A phenylalanine stands out among the helical residues of this site on archaeal prefoldin subunit beta, an aromatic ring amid aliphatic and polar side chains. The binder is an antibody Fv, with heavy (HC) and light (LC) chains each numbered sequentially. All structures and binding effects here are computed predictions rather than laboratory measurements.

Target: MTGPESYDIMQIFQEFQQELQSIIYQKEAMRMHLQELEASLKELSAAKSDVYKAMGAILIKATPELLAKELNDERELIEVRTKSLEKQEKIVREKLTALQNQVIQSQAARSGAAIPGSGVK

Starting design: VH: QVQLVQSGAEVKKPGSSVKVSCKASGDIFRRAIISWVRQAPGQGLEWMGGIFPAIDEANYAPKFQDTVTITADKSTNTVYMEMRSLRSEDTAVYYCASLDILSPLPGGLSPWGQGTLVTVSS VL: QSALTQPASVSGSPGQSITISCTGTSSDDEELDYLSWYQQHPGKAPKLMIFDVSRRPSGVSNRFSGSKSGNTASLTISGLQVEDEADYYCSSYEVSTDYTVFGGGTKLTVL

Co-folded model of the target and the binder:
């Protein structure tokens, strides 16, 4: 039977793992959005005339230059957010290592205490 | 909405010790570092040390390593800072503050306790 | 340990912009990766104004902004108001040790 300290550590470890997975998911979403923006910017660089920007149910006429500026501004925001996520990931991974070590130490101490000389198979 | 509530002001004699408490009103012990920061009258903020209660790991600024002990009681959501061998220059306001290492990151101390004035005089 | 150097005081007039600097002692630019700024009015606890170099907590005016260049972080206050008169501290967090360091503080006077 696990003690309160061991159970609390495992629950905390799982919370940090869940946060790491959330960070990874958000970074992947940023990467996909960046790929979409870069593809759109490539198409705009080849445009010879005005293009159309979707705004809900309507299309708004725009110049390739204005739309490219808007897409580049959005790209910059994505890059800033990605760097913030990378900083969060570094901290979460470092603390996961510390939590893993504590879980291992807790299980080793419990295994030593939970294995009496009784010979239970 | 996490809040940190500290114990009340204390008057101490040189050579004695003080133990200041910091009680969290929310469940921060899973993901926060609780830091202790002091401020002598008219002076700046000085980090003393902190504890990550999830693993009971405390770290101290070198100046305080021999005189300060920081502990946590998970069952009461309370962190303690004990300073030994008090001197008159230890007269200060002592703050606890929370660093949430999961969100938002990184490195912002919020919230802060209201502060505890410790006066050391003969 | 690492130290953060701030000017002792700065001043400005209402409506102006001012900048407070915070310079690390190491050439390691990661020293300022986890940098925050605090505002403290007399008799009150410090208040977090900026974290992660440039991010604002909810409830903090967008007149406050943060940036970093090399080994120097900056807090900029635009549209200066009388209530901005306070002490300002920068602070860095080190992930591997959980150490925190504060700058010496900067007194902002609004004239």
């Amino acid at each position: 039977m696990t003690g309160p300290e061991s159970y609390d550590i495992m629950q905390i470890f799982q919370e940090f793992q869940q946060e790491l997975q959330s960070i990874i998911y958000q970074k992947e979403a940023m990467r996909m959005h960046l790929q979409e923006l870069e593809a759109s910017l490539k198409e705009l660089s080849a445009a010879k005339s005005d293009v159309y920007k979707a705004m809900g149910a309507i299309l708004i006429k725009a110049t390739p230059e204005l739309l490219a500026k808007e897409l580049n501004d959005e790209r910059e925001l994505i890059e800033v957010r990605t760097k913030s996520l990378e900083k969060q990931e570094k901290i979460v991974r470092e603390k996961l290592t510390a939590l893993q070590n504590q879980v291992i130490q807790s299980q080793a101490a419990r295994s030593g205490a939970a294995i009496p000389g009784s010979g239970v198979k | 909405q996490v809040q940190l509530v500290q114990s009340g002001a204390e008057v101490k004699k040189p050579g004695s010790s003080v133990k200041v408490s910091c009680k969290a009103s929310g469940d921060i012990f899973r993901r926060a570092i609780i830091s202790w920061v002091r401020q002598a009258p008219g002076q700046g903020l000085e980090w003393m040390g902190g504890i990550f209660p999830a693993i009971d790991e405390a770290n101290y600024a070198p100046k305080f390593q021999d005189t300060v002990t920081i502990t946590a009681d998970k069952s009461t959501n309370t962190v303690y800072m004990e300073m030994r061998s008090l001197r008159s220059e230890d007269t200060a306001v002592y703050y606890c503050a929370s660093l949430d290492i999961l969100s938002p990151l990184p490195g912002g101390l919020s919230p802060w306790g209201q502060g505890t004035l410790v006066t050391v005089s003969s | 340990q690492s130290a953060l150097t701030q000017p002792a005081s700065v001043s400005g007039s209402p409506g102006q912009s001012i900048t407070i600097s915070c310079t690390g002692t190491s050439s390691d630019d990661e020293e300022l990766d986890y940098l925050s700024w605090y505002q403290q009015h007399p008799g009150k606890a410090p208040k977090l104004m900026i974290f992660d170099v440039s991010r604002r907590p909810s409830g903090v005016s967008n007149r406050f902004s943060g940036s970093k260049s090399g080994n120097t972080a900056s807090l900029t206050i635009s549209g200066l108001q009388v209530e901005d008169e306070a002490d300002y501290y920068c602070s860095s967090y080190e992930v591997s040790t959980d150490y925190t360091v504060f700058g010496g503080g900067t007194k902002l006077t609004v004239l």

Binder residues are marked HC or LC; unmarked residues belong to the target. Each design is compared with the template, the best design so far.

## HC 30 and HC 55

The mutations are R to W at HC position 30 and I to W at HC position 55. HC R30 rests on I12 and forms a salt bridge with E15, while HC I55 contacts A98, L99 and Q102. The pair is likely a major setback. No reliable pose emerges. Lost charge pairing or excess bulk could be responsible, and the starting design remains the template.

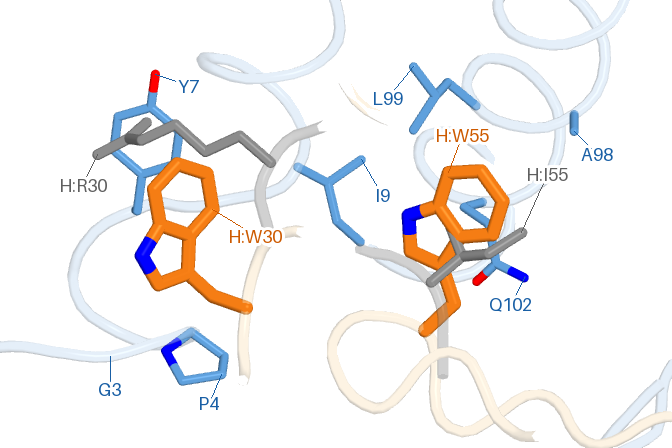
R to W at HC 30 and I to W at HC 55 near target Y7, I9, A98, L99 and Q102, with old side chains gray, new ones orange and target residues blue. These views use one predicted model apiece and draw its polar contacts as dashes; the discussion ignores those that don't recur across predictions.

## HC 102 and LC 34

This design combines L to I at HC position 102 with Y to H at LC position 34. HC L102 lies against F16 and E19; LC Y34 contacts K87 and I91 and hydrogen-bonds to the K87 backbone. As I read the prediction, this is a heavy loss for binding. The complex cannot be placed with confidence. Isoleucine branches closer to the backbone and histidine offers less nonpolar surface, so either may spoil the fit.

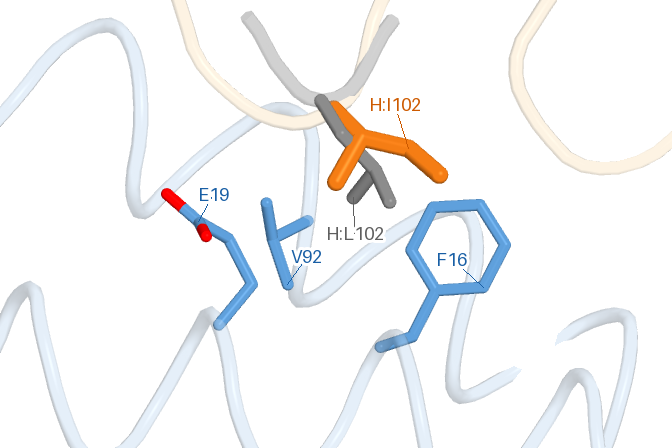
L to I at HC 102, with target F16, E19 and V92.

## HC 104 and LC 96

Here the mutations are P to D at HC position 104 and S to K at LC position 96. The proline has no steady contact, and the serine only grazes E94. The resulting complex is likely tighter than the template's. HC D104 forms a salt bridge with R81, LC K96 pairs with E94, and HC F52 gains contact with L99. Charge complementarity at underused positions is a plausible cause, though the credit cannot be divided. This design becomes the template.

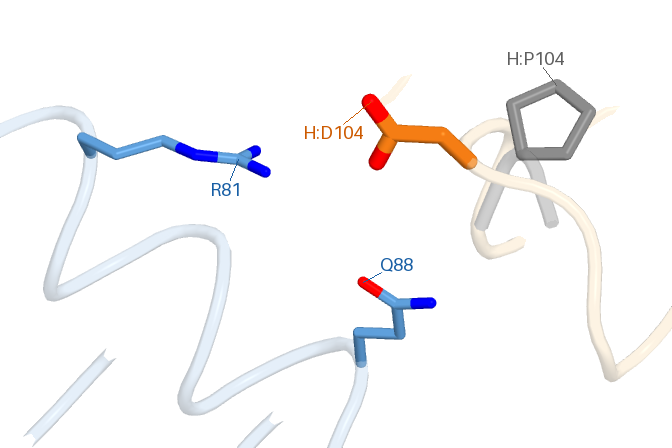
P to D at HC 104, with target R81 and Q88.

## HC 106 and LC 55

The design carries P to N at HC position 106 and R to Q at LC position 55. The proline brushes Q88 and I91; the arginine hydrogen-bonds to S84 but sits near the like-charged R81. The takeaway is that predicted binding improves. HC N106 hydrogen-bonds to the backbone of S84 and Q88 and nestles against K87, Q88 and I91, while LC Q55 merely grazes V80. LC V95 gains K90, and HC I101 loses I91. Fuller contact, relief of repulsion or both may explain the gain. Both mutations join the template.

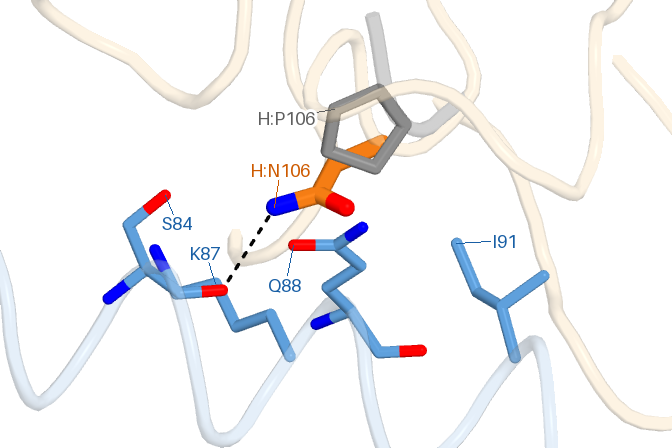
P to N at HC 106, with target S84, K87, Q88 and I91.

## HC 31 and LC 94

R to K at HC position 31 accompanies E to D at LC position 94. The arginine leans on F16, and the glutamate has no lasting contact. The pair is likely a wash. HC K31 only skims F16 and LC D94 stays unengaged, suggesting that close contact from HC 31 matters little. Neither is kept.

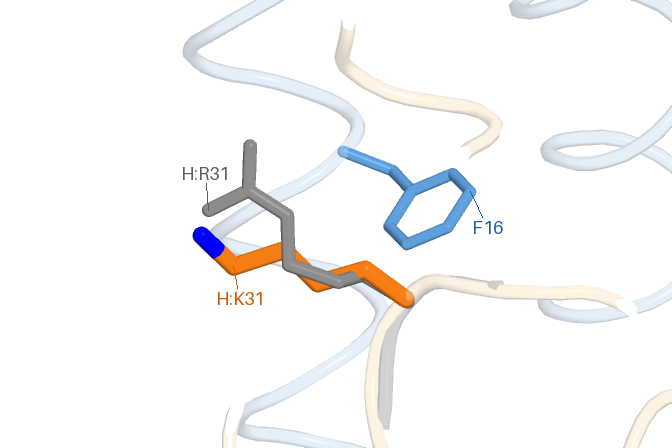
R to K at HC 31, with target F16.

## HC 57 and HC 108

The mutations are E to K at HC position 57 and G to A at HC position 108, where neither original residue steadily meets the target. To my eye, the prediction is a non-event for binding. The replacements also make no steady contact, which probably explains the indifference, although HC N106 slips off I91. The template stands.

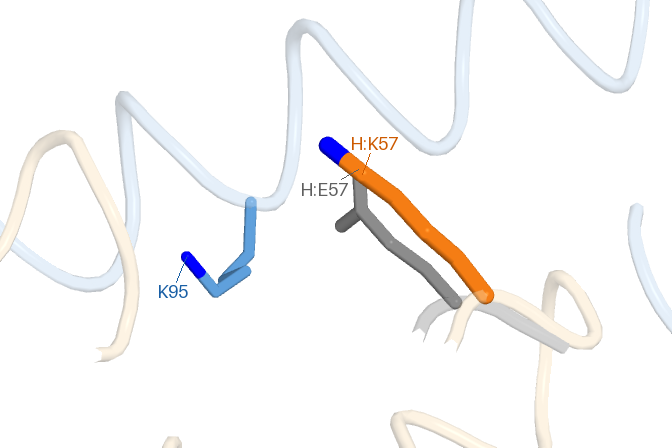
E to K at HC 57, with target K95.

## LC 34 and LC 95

This design pairs Y to F at LC position 34 with V to Y at LC position 95. The tyrosine touches K87 and I91 and bonds to the K87 backbone; the valine meets K90, I91 and E94. The complex is likely no different in strength from the template's. Both replacements keep the same packing partners, but LC F34 lacks the hydrogen bond. The ring seems to matter more than its hydroxyl, unless LC Y95 compensates. Neither is adopted.

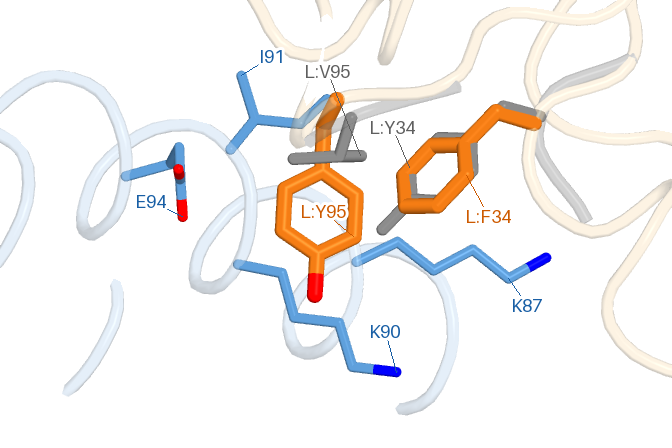
Y to F at LC 34 and V to Y at LC 95, with target K87, K90, I91 and E94.

## HC 57 and LC 97

E to K at HC position 57 returns, now with T to S at LC position 97. Neither original side chain holds the target. In short, predicted binding holds steady. The new residues are equally detached, so even a charge reversal at HC 57 appears to go unfelt. The template is unchanged.

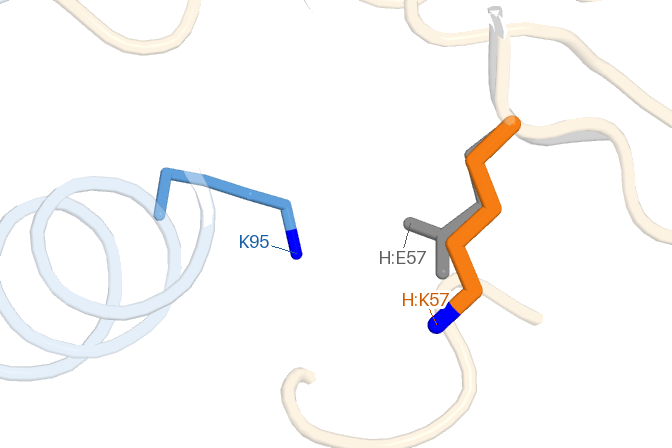
E to K at HC 57, with target K95.

## HC 103 and HC 106

The mutations are S to G at HC position 103 and N to F at HC position 106. The serine's backbone hydrogen-bonds to Q88; the asparagine bonds to the S84 and Q88 backbone and contacts K87, Q88 and I91. The combination is likely neutral. Glycine preserves the backbone bond, and HC F106 covers S84, K87, Q88 and I91. HC I101 regains I91, and LC Q55 bonds to S84. These contacts may offset the asparagine's lost hydrogen bonds. The template stays.

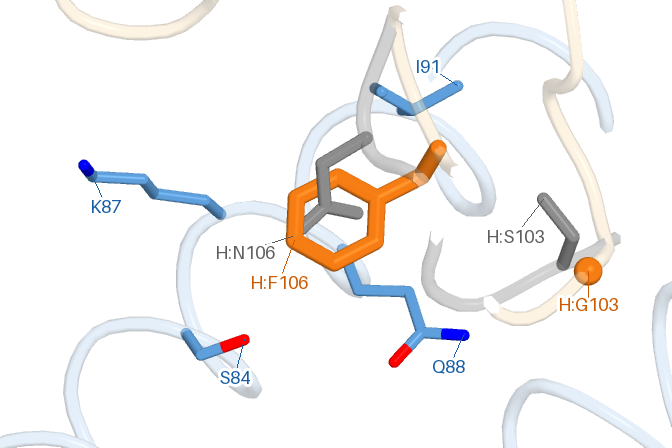
S to G at HC 103 and N to F at HC 106, with target S84, K87, Q88 and I91.

## HC 30 and HC 101

R to K at HC position 30 comes with I to R at HC position 101. The arginine engages I12 and E15, and the isoleucine sits among F16, V92 and K95. I read this as a large predicted loss. HC K30 touches Y7 instead, giving up the salt bridge, and HC R101 contacts F16, I91 and K95. HC F52 leaves F16, while HC S103 and HC N106 lose hydrogen bonds to Q88 and S84, respectively. A positive charge in a greasy patch beside K95 may be costly, as may losing E15. The design is set aside.

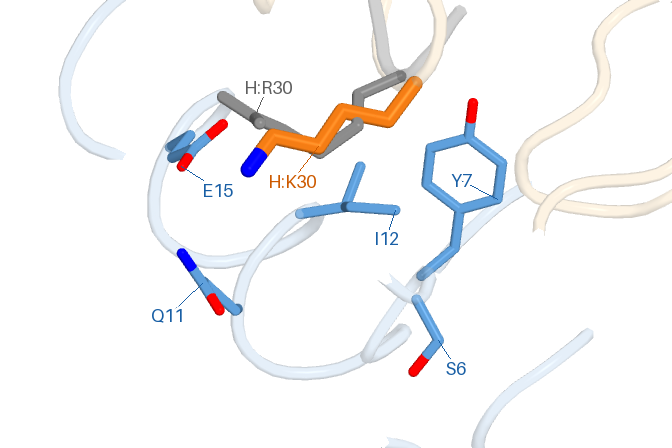
R to K at HC 30, with target Y7, I12 and E15.

## HC 102 and LC 93

The design has L to V at HC position 102 and Y to I at LC position 93. The leucine contacts F16 and E19, and the tyrosine rests on I91. The complex is likely far looser than the template's, which is retained. No trustworthy pose results. Valine, like isoleucine earlier, branches near the backbone and may fit poorly against F16, but losing the tyrosine ring could equally be the cause.

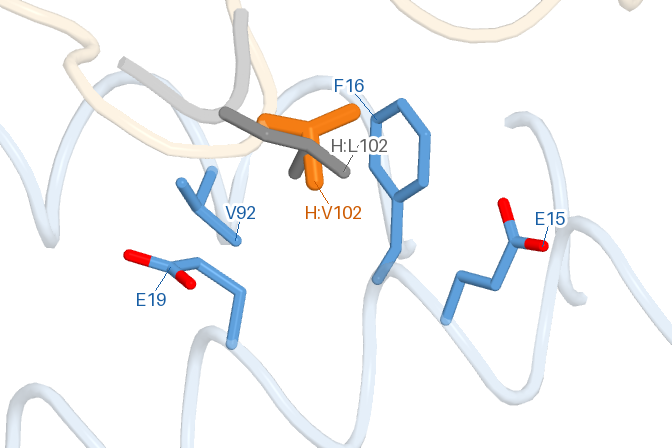
L to V at HC 102, laid onto the template's pose, with target E15, F16, E19 and V92.

## HC 55 and LC 93

I to F at HC position 55 is combined with Y to K at LC position 93. The isoleucine meets L99 and Q102; the tyrosine meets I91. The upshot is that predicted binding deteriorates sharply. The pose is too uncertain to assign contacts. Aromatic bulk at HC 55 and loss of LC Y93 each recur in steep declines, though neither is tested alone. Both mutations are dropped.

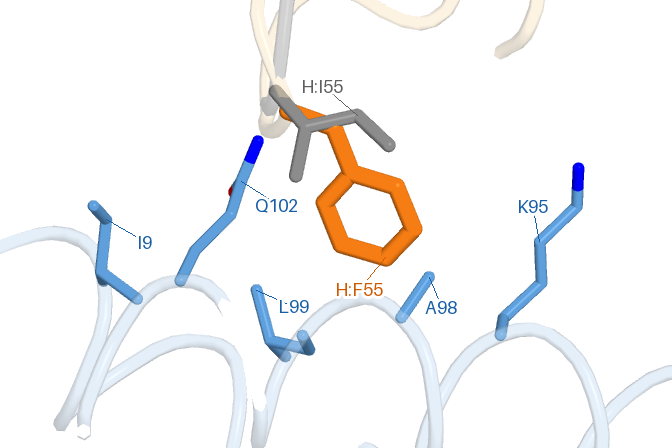
I to F at HC 55, with target K95, A98, L99 and Q102.

## HC 29 and LC 98

The mutations are F to Y at HC position 29 and D to S at LC position 98. The phenylalanine touches Y7, and the aspartate forms a salt bridge with K95. The pair likely makes little difference. HC Y29 keeps Y7, LC S98 hydrogen-bonds to K95, and HC I33 also reaches K95, while HC N106 loses I91 and its bond to Q88. A neutral polar partner may suffice for K95. The template holds.

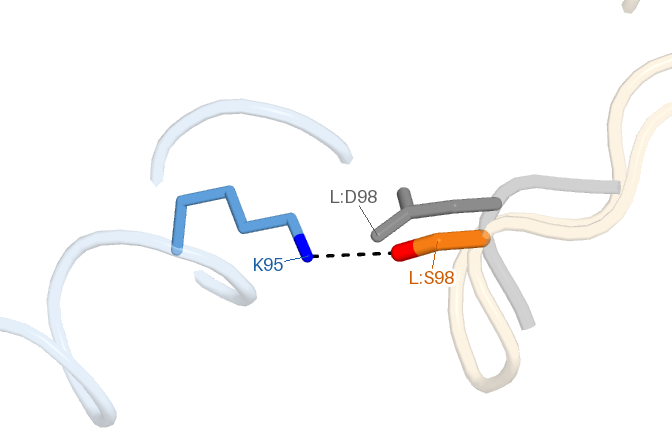
D to S at LC 98, with target K95.

## HC 54 and LC 52

A to L at HC position 54 accompanies D to G at LC position 52. The alanine touches I12; the aspartate bonds to S84 and pairs with K87. As I see it, predicted binding is essentially unmoved. HC L54 spans Y7 and I12, and LC G52 makes a backbone hydrogen bond to K87. HC R30 gains Y7 and LC Q55 bonds to S84, but HC I55 loses L99, and HC S103 and HC N106 lose their bonds to Q88. Gains and losses may cancel, and neither mutation is kept.

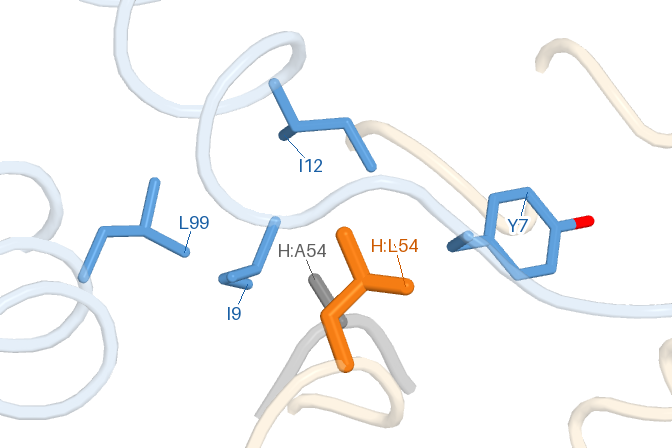
A to L at HC 54, with target Y7, I9, I12 and L99.

## What the target wants

The best design carries P to D at HC 104, P to N at HC 106, S to K at LC 96 and R to Q at LC 55. It is predicted to bind far better than the start, with a moderately confident interface.

Final design: VH: QVQLVQSGAEVKKPGSSVKVSCKASGDIFRRAIISWVRQAPGQGLEWMGGIFPAIDEANYAPKFQDTVTITADKSTNTVYMEMRSLRSEDTAVYYCASLDILSDLNGGLSPWGQGTLVTVSS VL: QSALTQPASVSGSPGQSITISCTGTSSDDEELDYLSWYQQHPGKAPKLMIFDVSQRPSGVSNRFSGSKSGNTASLTISGLQVEDEADYYCSSYEVKTDYTVFGGGTKLTVL

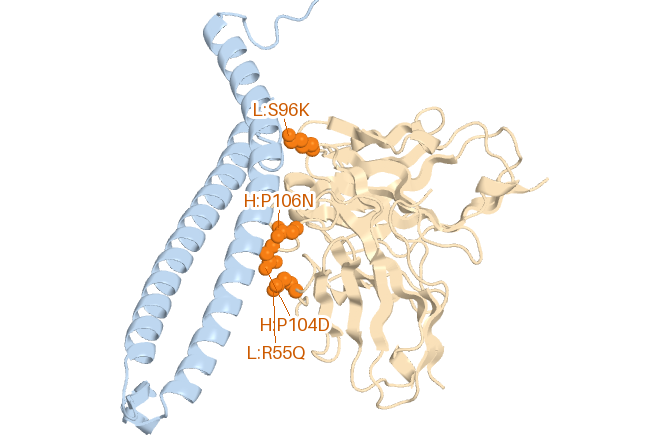
The whole final complex, with the target pale blue, the binder pale orange and the side chains that differ from the start as orange spheres.

The predictions favor nonpolar cover for F16, I91 and L99: HC F52, HC I55, HC I101 and HC L102, with aromatic rings at LC 34 and LC 93. Around this core, they favor HC R30 opposite E15, asparagine or phenylalanine at HC 106, and neutral glutamine at LC 55, near R81. Aspartate at HC 104 and lysine at LC 96 are favored together, although their salt bridges do not persist in the final model.

Since every mutation is tested in a pair, the cautions are provisional. The predictions argue against aromatics at HC 55, isoleucine or valine at HC 102, arginine at HC 101, histidine at LC 34, and replacing HC R30 or LC Y93.